# Side-chain preferences of a minibinder against a RelE/StbE family toxin

The target was a type II toxin-antitoxin system mRNA interferase toxin of the RelE/StbE family, from Bacteria candidate phyla.

Target sequence: MRISKIHYTSRFIKDFKKMQKNKQKIAIIREKIFRNNCFDSRLKTHKLTGSLKDYWAFSVTHSERILFRFINEKEVIFYKIGTHEIYK

Starting 76-residue minibinder: MEEESEGMTEEDKEHEEKNAKLKAFLKELIRKNPNITKEEARRELEKFKKENPELKEIKIDGLIDGMDLLKKLMRQ

A model of the two together, with the target as the first chain:
Amino acid sequence: MRISKIHYTSRFIKDFKKMQKNKQKIAIIREKIFRNNCFDSRLKTHKLTGSLKDYWAFSVTHSERILFRFINEKEVIFYKIGTHEIYK
Amino acid sequence: MEEESEGMTEEDKEHEEKNAKLKAFLKELIRKNPNITKEEARRELEKFKKENPELKEIKIDGLIDGMDLLKKLMRQ
């Protein structure tokens, strides 16, 4: 499922800029995969439950993820990037 | 600098093709039965994977989670 527009929160941008450069490069590659098909199995994209029921996440590295929401079928907002603390 | 590989590997291309094949199959299931449930779609996708052993390692959970969004896109 192709994504045509990604919006980034100030929190996401700040956290991305603090990441190690090698992880930043991995995140950029993962975003390219995401734009082409946000449900590509390599991303492990999944819908969250409970208090985060309208949120989704996909994997960047073994430990880092991106927390996001769909605005519509082609547009998303990236809220946070990081380890499990992004769910708090 | 210019020696950093930003291009896709052959493994990456294979993975994209496998994911695209599963997505295409799910789109066809929805086209034939617009009221197909996630449970029904999962069963058909797993059957399709059994018939196509090269797809066995590709997890479909994300594709199923996104099925409602996919249905909306197909109506546009």

The site on the target comprised loop residues M1, R2, N37, F39, D40, T45, H46, K47 and E73, helical residues N36, S41 and R42, and strand residues W56 and F70. Nothing was measured experimentally; all structures and binding effects were computational predictions. Each round compared one mutation with the current lead, initially the starting design.

## Positions along helices 3 and 1

Round 1 tested L69G in helix 3. The starting design could not be placed reliably on the target, so its contacts were unknown. Predicted binding favored the current lead. The variant's placement was also uncertain, but glycine may have cost both nonpolar surface and helix stability.

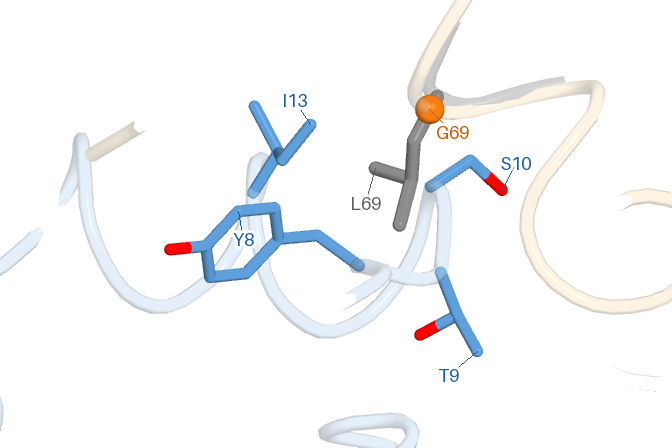
L69G near target Y8, T9, S10 and I13, with the old binder laid onto the new pose (old side chain gray, new orange, target residues blue). Dashes in these pictures mark polar contacts in a single prediction; a bond that most other predictions lack is treated as absent in the text.

Round 2 changed the neighboring leucine, L70M. Predicted affinity matched that of the current lead. No dependable pose emerged, and flexible methionine apparently offered nothing over the similarly hydrophobic leucine.

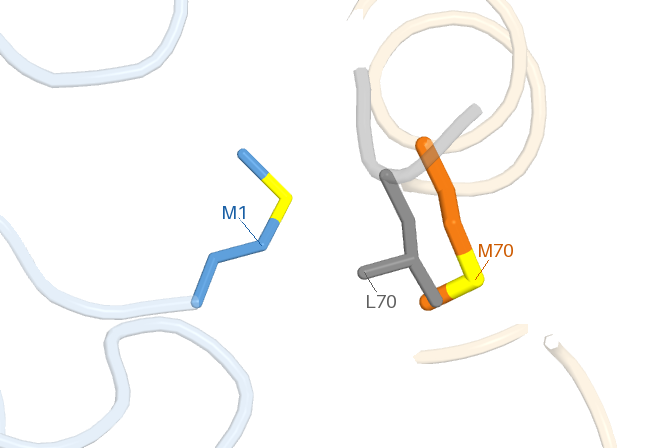
L70M beside target M1.

Round 3 introduced N19S in helix 1, replacing an amide whose partners were unresolved. The variant was predicted to underperform the current lead. Its pose was unresolved too, although serine may have been too short to serve as asparagine did.

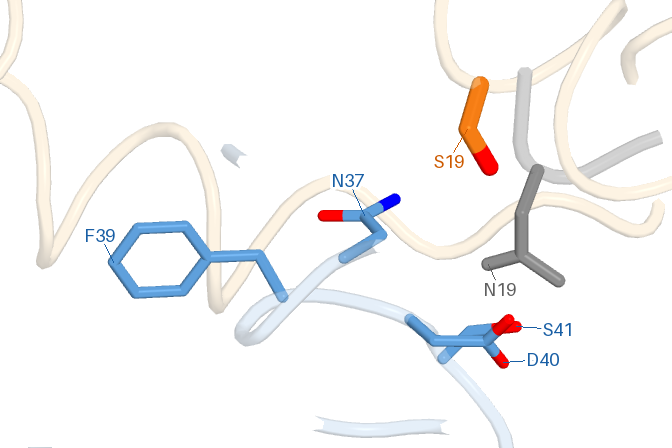
N19S with target N37, F39, D40 and S41.

In round 4, D12Q neutralized a helix 1 aspartate of unknown contacts. The mutation reduced modelled binding. Without a reliable structure, the lost negative charge was only a plausible cause.

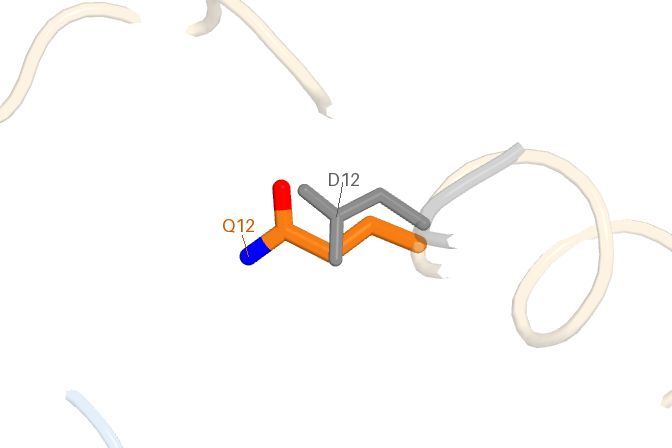
D12Q, with the old binder superposed on the new pose.

Round 5 gave the same position a hydrophobic side chain, D12L. The computed advantage lay with the current lead. The pose was again uncertain, but similar results for polar and nonpolar replacements suggested that the carboxylate mattered.

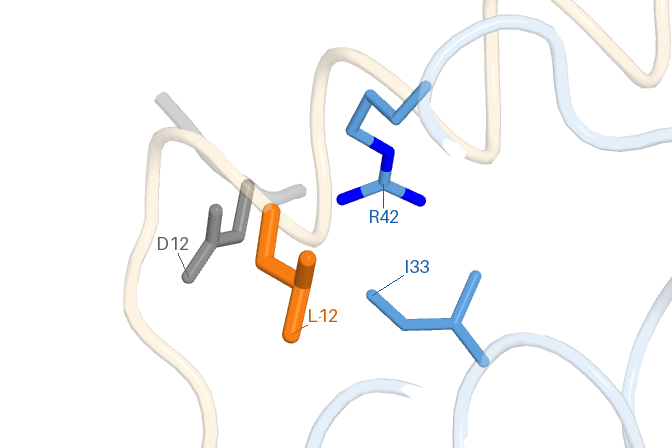
D12L with target I33 and R42.

Round 6 returned to helix 3 with L70I, exchanging leucine for its isomer. Predicted affinity increased, and the variant became the current lead. The complex could now be modelled with confidence, with binder I70 resting against target F39. Since methionine had made no difference, isoleucine's branching near the backbone probably mattered more than hydrophobicity alone.

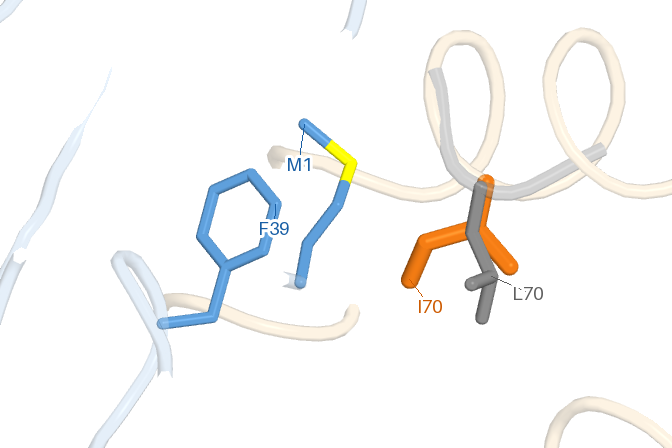
L70I with target M1 and F39.

## The aromatic patch and the periphery

Round 7 examined K27R, at a helix 1 lysine with no persistent target contact. The variant was predicted to match the current lead and was not retained. Arginine likewise found no lasting partner. Elsewhere, binder Q76 gained a hydrogen bond to target E73, while binder M1 lost its packing against target F16, I28 and E31.

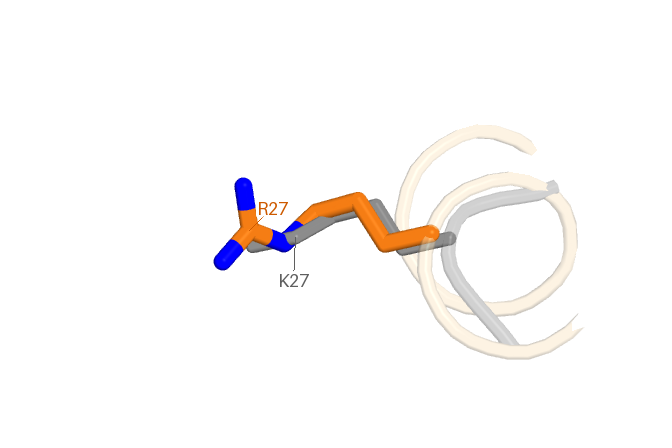
K27R, with no target residue near enough to draw.

In round 8, D65E lengthened a helix 3 aspartate that hydrogen-bonded to the backbone of target K47 and lay against target W56. The mutation reduced predicted binding, and the pose became uncertain. Because charge was conserved, the extra methylene probably carried the carboxylate past its backbone partner, which has little freedom to adjust.

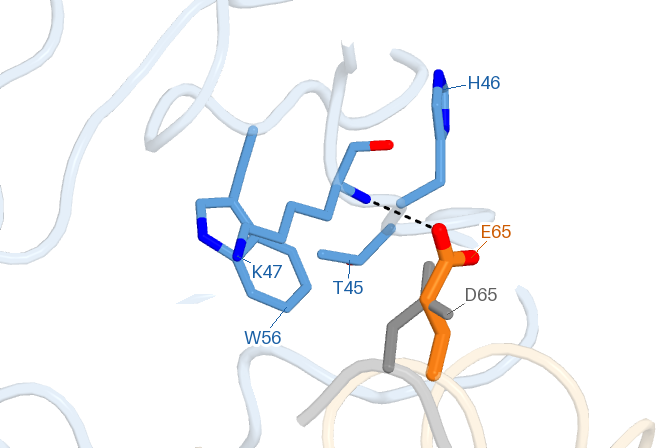
D65E with target T45, H46, K47 and W56.

Round 9 made G66F, at a helix 3 glycine that only grazed target F39 and W56. Predicted binding favored the current lead by a wide margin. The variant had no dependable placement, perhaps because the helix lay too close to these aromatics to admit another ring.

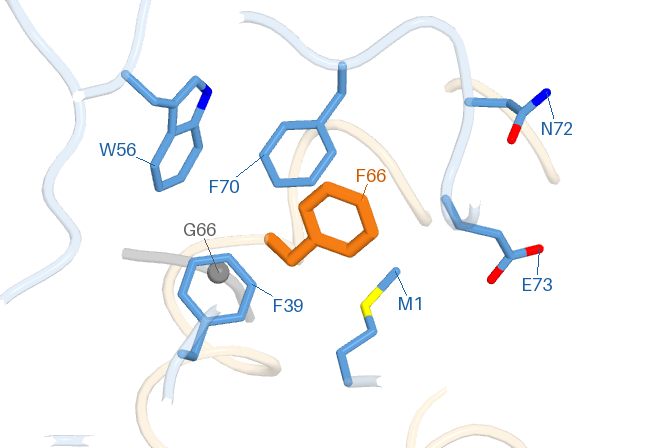
G66F with target residues including F39, W56 and F70.

Round 10 tested S5R, at a binder loop serine that brushed target K32. Computed affinity was about equal to that of the current lead, which was kept. Arginine formed no stable contact, and binder M1 again left target F16, I28 and E31, suggesting that the binder's N-terminal segment contributed little.

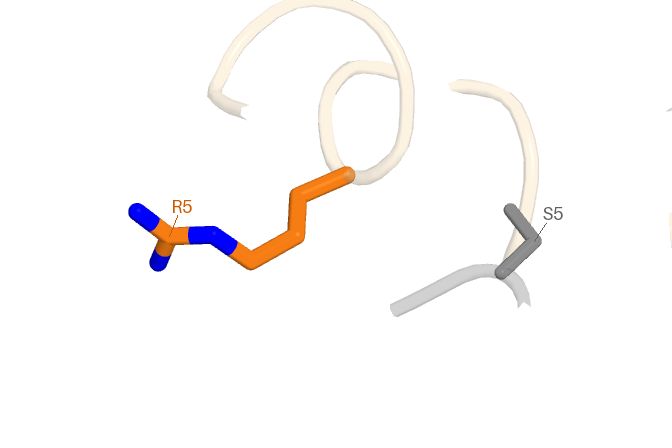
S5R, with the old binder overlaid on the new pose.

## Helix 1 at target D40, S41 and R42

Round 11 introduced N19F. The binder's asparagine packed against target D40 and hydrogen-bonded to both the backbone and side chain of target S41. The variant was predicted to fall far below the current lead and could not be positioned reliably. A phenyl ring cannot make those hydrogen bonds and was probably too bulky for this polar surface.

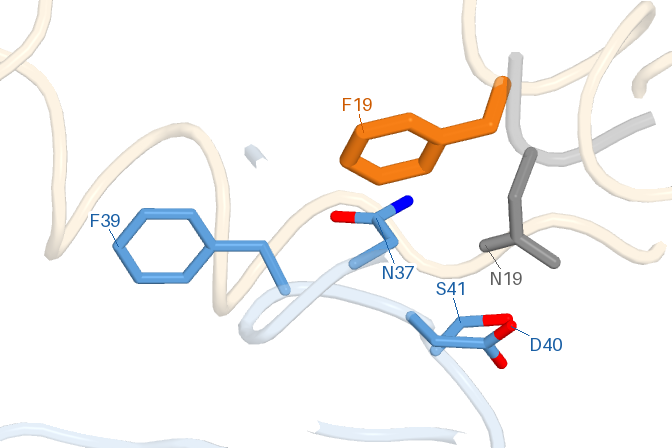
N19F with target N37, F39, D40 and S41.

In round 12, H15D replaced a histidine that hydrogen-bonded to target S41 and leaned on target R42. Modelled binding was essentially unaltered, and histidine was kept. Aspartate preserved only the R42 packing, while binder E16 gained a hydrogen bond to target N36 and binder M1 lost contact with target I28 and E31. The histidine's hydrogen bond thus appeared dispensable or readily offset.

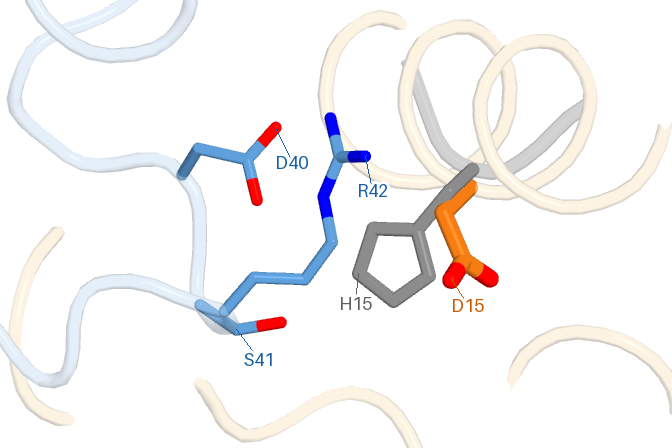
H15D with target D40, S41 and R42.

## The contact face of helix 3

Round 13 tested G66S, placing a small side chain where glycine lightly touched target F39 and W56. The current lead held a large predicted advantage, and the variant's pose was unresolved. Taken with G66F, this suggested that the gap left almost no room for a side chain.

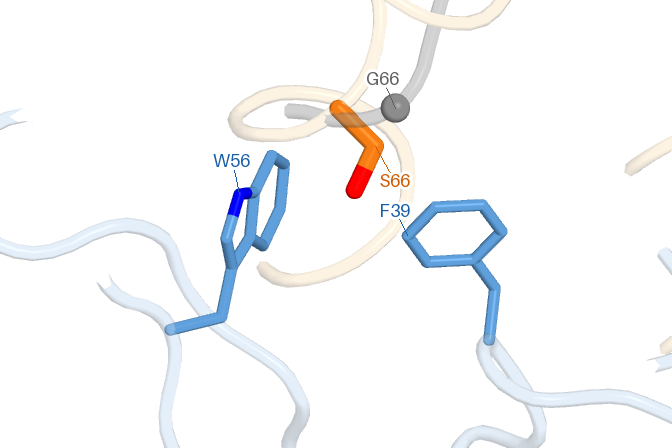
G66S with target F39 and W56.

Round 14 made L73F, at a binder leucine lying against target M1, E73 and K74. Predicted affinity decreased relative to the current lead. No trustworthy pose remained; a larger, rigid ring may have fitted poorly on this partly charged surface.

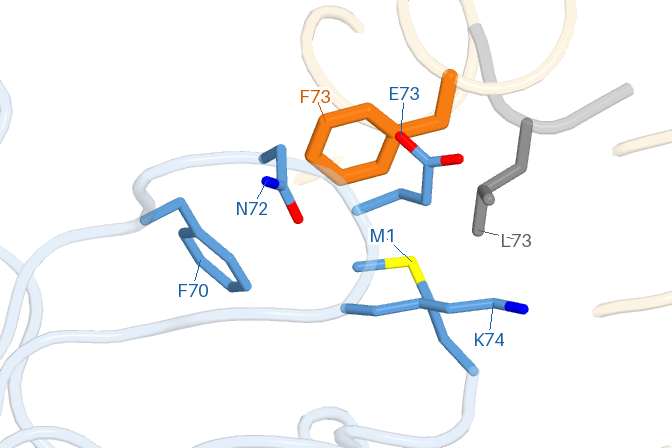
L73F with target residues including M1, E73 and K74.

## Around the target's N-terminus and neighboring loops

Round 15 examined K23Q, at a helix 1 lysine in marginal contact with target M1. The variant was predicted to outperform the current lead greatly, and replaced it. Glutamine hydrogen-bonded to the backbone of target M1 and to target N37, probably helped by an amide that can both donate and accept, whereas lysine only donates. Binder D65 also gained packing against target K47, and binder M1 withdrew from target F16, I28 and E31.

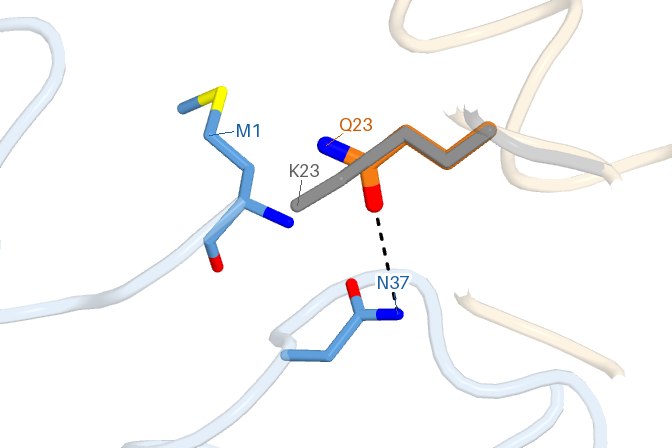
K23Q with target M1 and N37.

Round 16 repeated K27R on this background, where the lysine still lacked a steady partner. This time the mutation reduced predicted binding. Arginine made no lasting contact, and binder Q23 gained packing against target M1, so the contacts did not explain the decline.

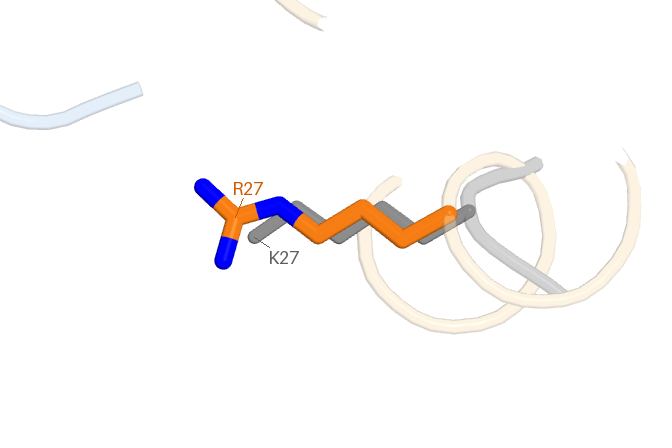
K27R, with no target residue within drawing distance.

Round 17 introduced L73E in helix 3, where the leucine now touched target M1 and E73. Predicted binding strongly favored the variant, which became the current lead. Glutamate packed against the same residues, leaving the gain unexplained by contacts. Longer-range attraction to target R2, K74 or the target's amino terminus may have outweighed repulsion from target E73.

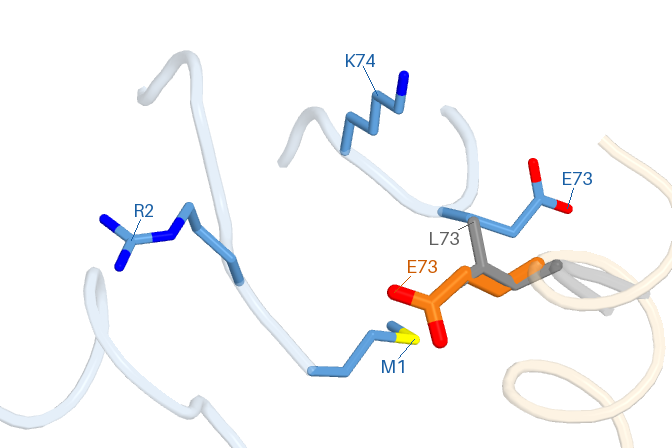
Binder L73E with target M1, R2, E73 and K74.

Round 18 tested N19E, at the helix 1 asparagine that still contacted target D40 and hydrogen-bonded to target S41. Computed affinity matched that of the current lead, and asparagine was retained. Glutamate packed against both residues and kept the bonds to the S41 backbone and side chain, but brought its negative charge close to D40. Preserving those bonds may explain why it was tolerated when the shorter serine and nonpolar phenylalanine were not.

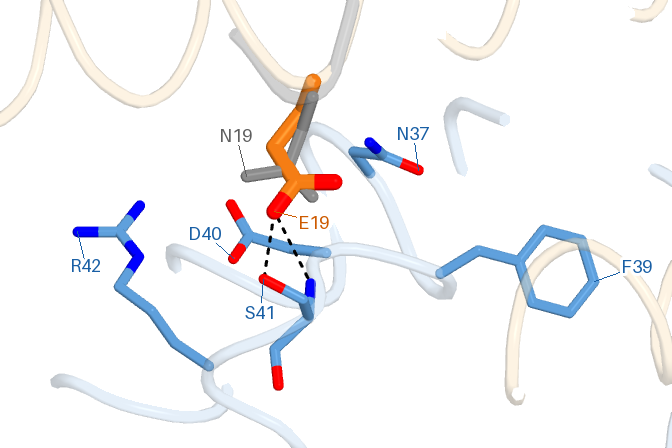
N19E with target N37, F39, D40, S41 and R42.

## The interface as a whole

The best design in the series carried K23Q/L70I/L73E. Its predicted binding was far better than that of the starting design, and its interface was modelled with confidence.

Final sequence: MEEESEGMTEEDKEHEEKNAKLQAFLKELIRKNPNITKEEARRELEKFKKENPELKEIKIDGLIDGMDLIKKEMRQ

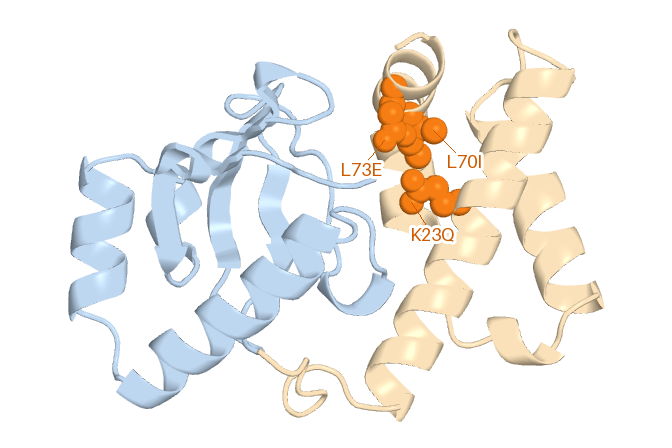
The final complex, with the target pale blue, the binder pale orange and the side chains changed by K23Q/L70I/L73E as orange spheres.

On binder helix 1, the predictions favored a polar face. Aspartate was preferred at position 12, where it formed a salt bridge with target R42 in the final model. Position 19 called for a side chain able to hydrogen-bond to target S41, either asparagine or glutamate, and position 23 for glutamine linking target M1 and N37. Position 15 accepted histidine or aspartate against target R42.

On helix 3, the predictions favored a close fit: a short aspartate at 65 for the target K47 backbone, glycine at 66, leucine at 69 against target M1, W56 and F70, and isoleucine at 70 against target F39. Glutamate was preferred to leucine or phenylalanine at 73, next to binder K72, which also packed against target E73.

The predictions argued against neutralizing binder D12, putting serine or an aromatic ring at 19, lengthening D65, stripping the side chain from L69, or adding even a small one at G66. Arginine at the peripheral positions 5 and 27 brought no predicted benefit.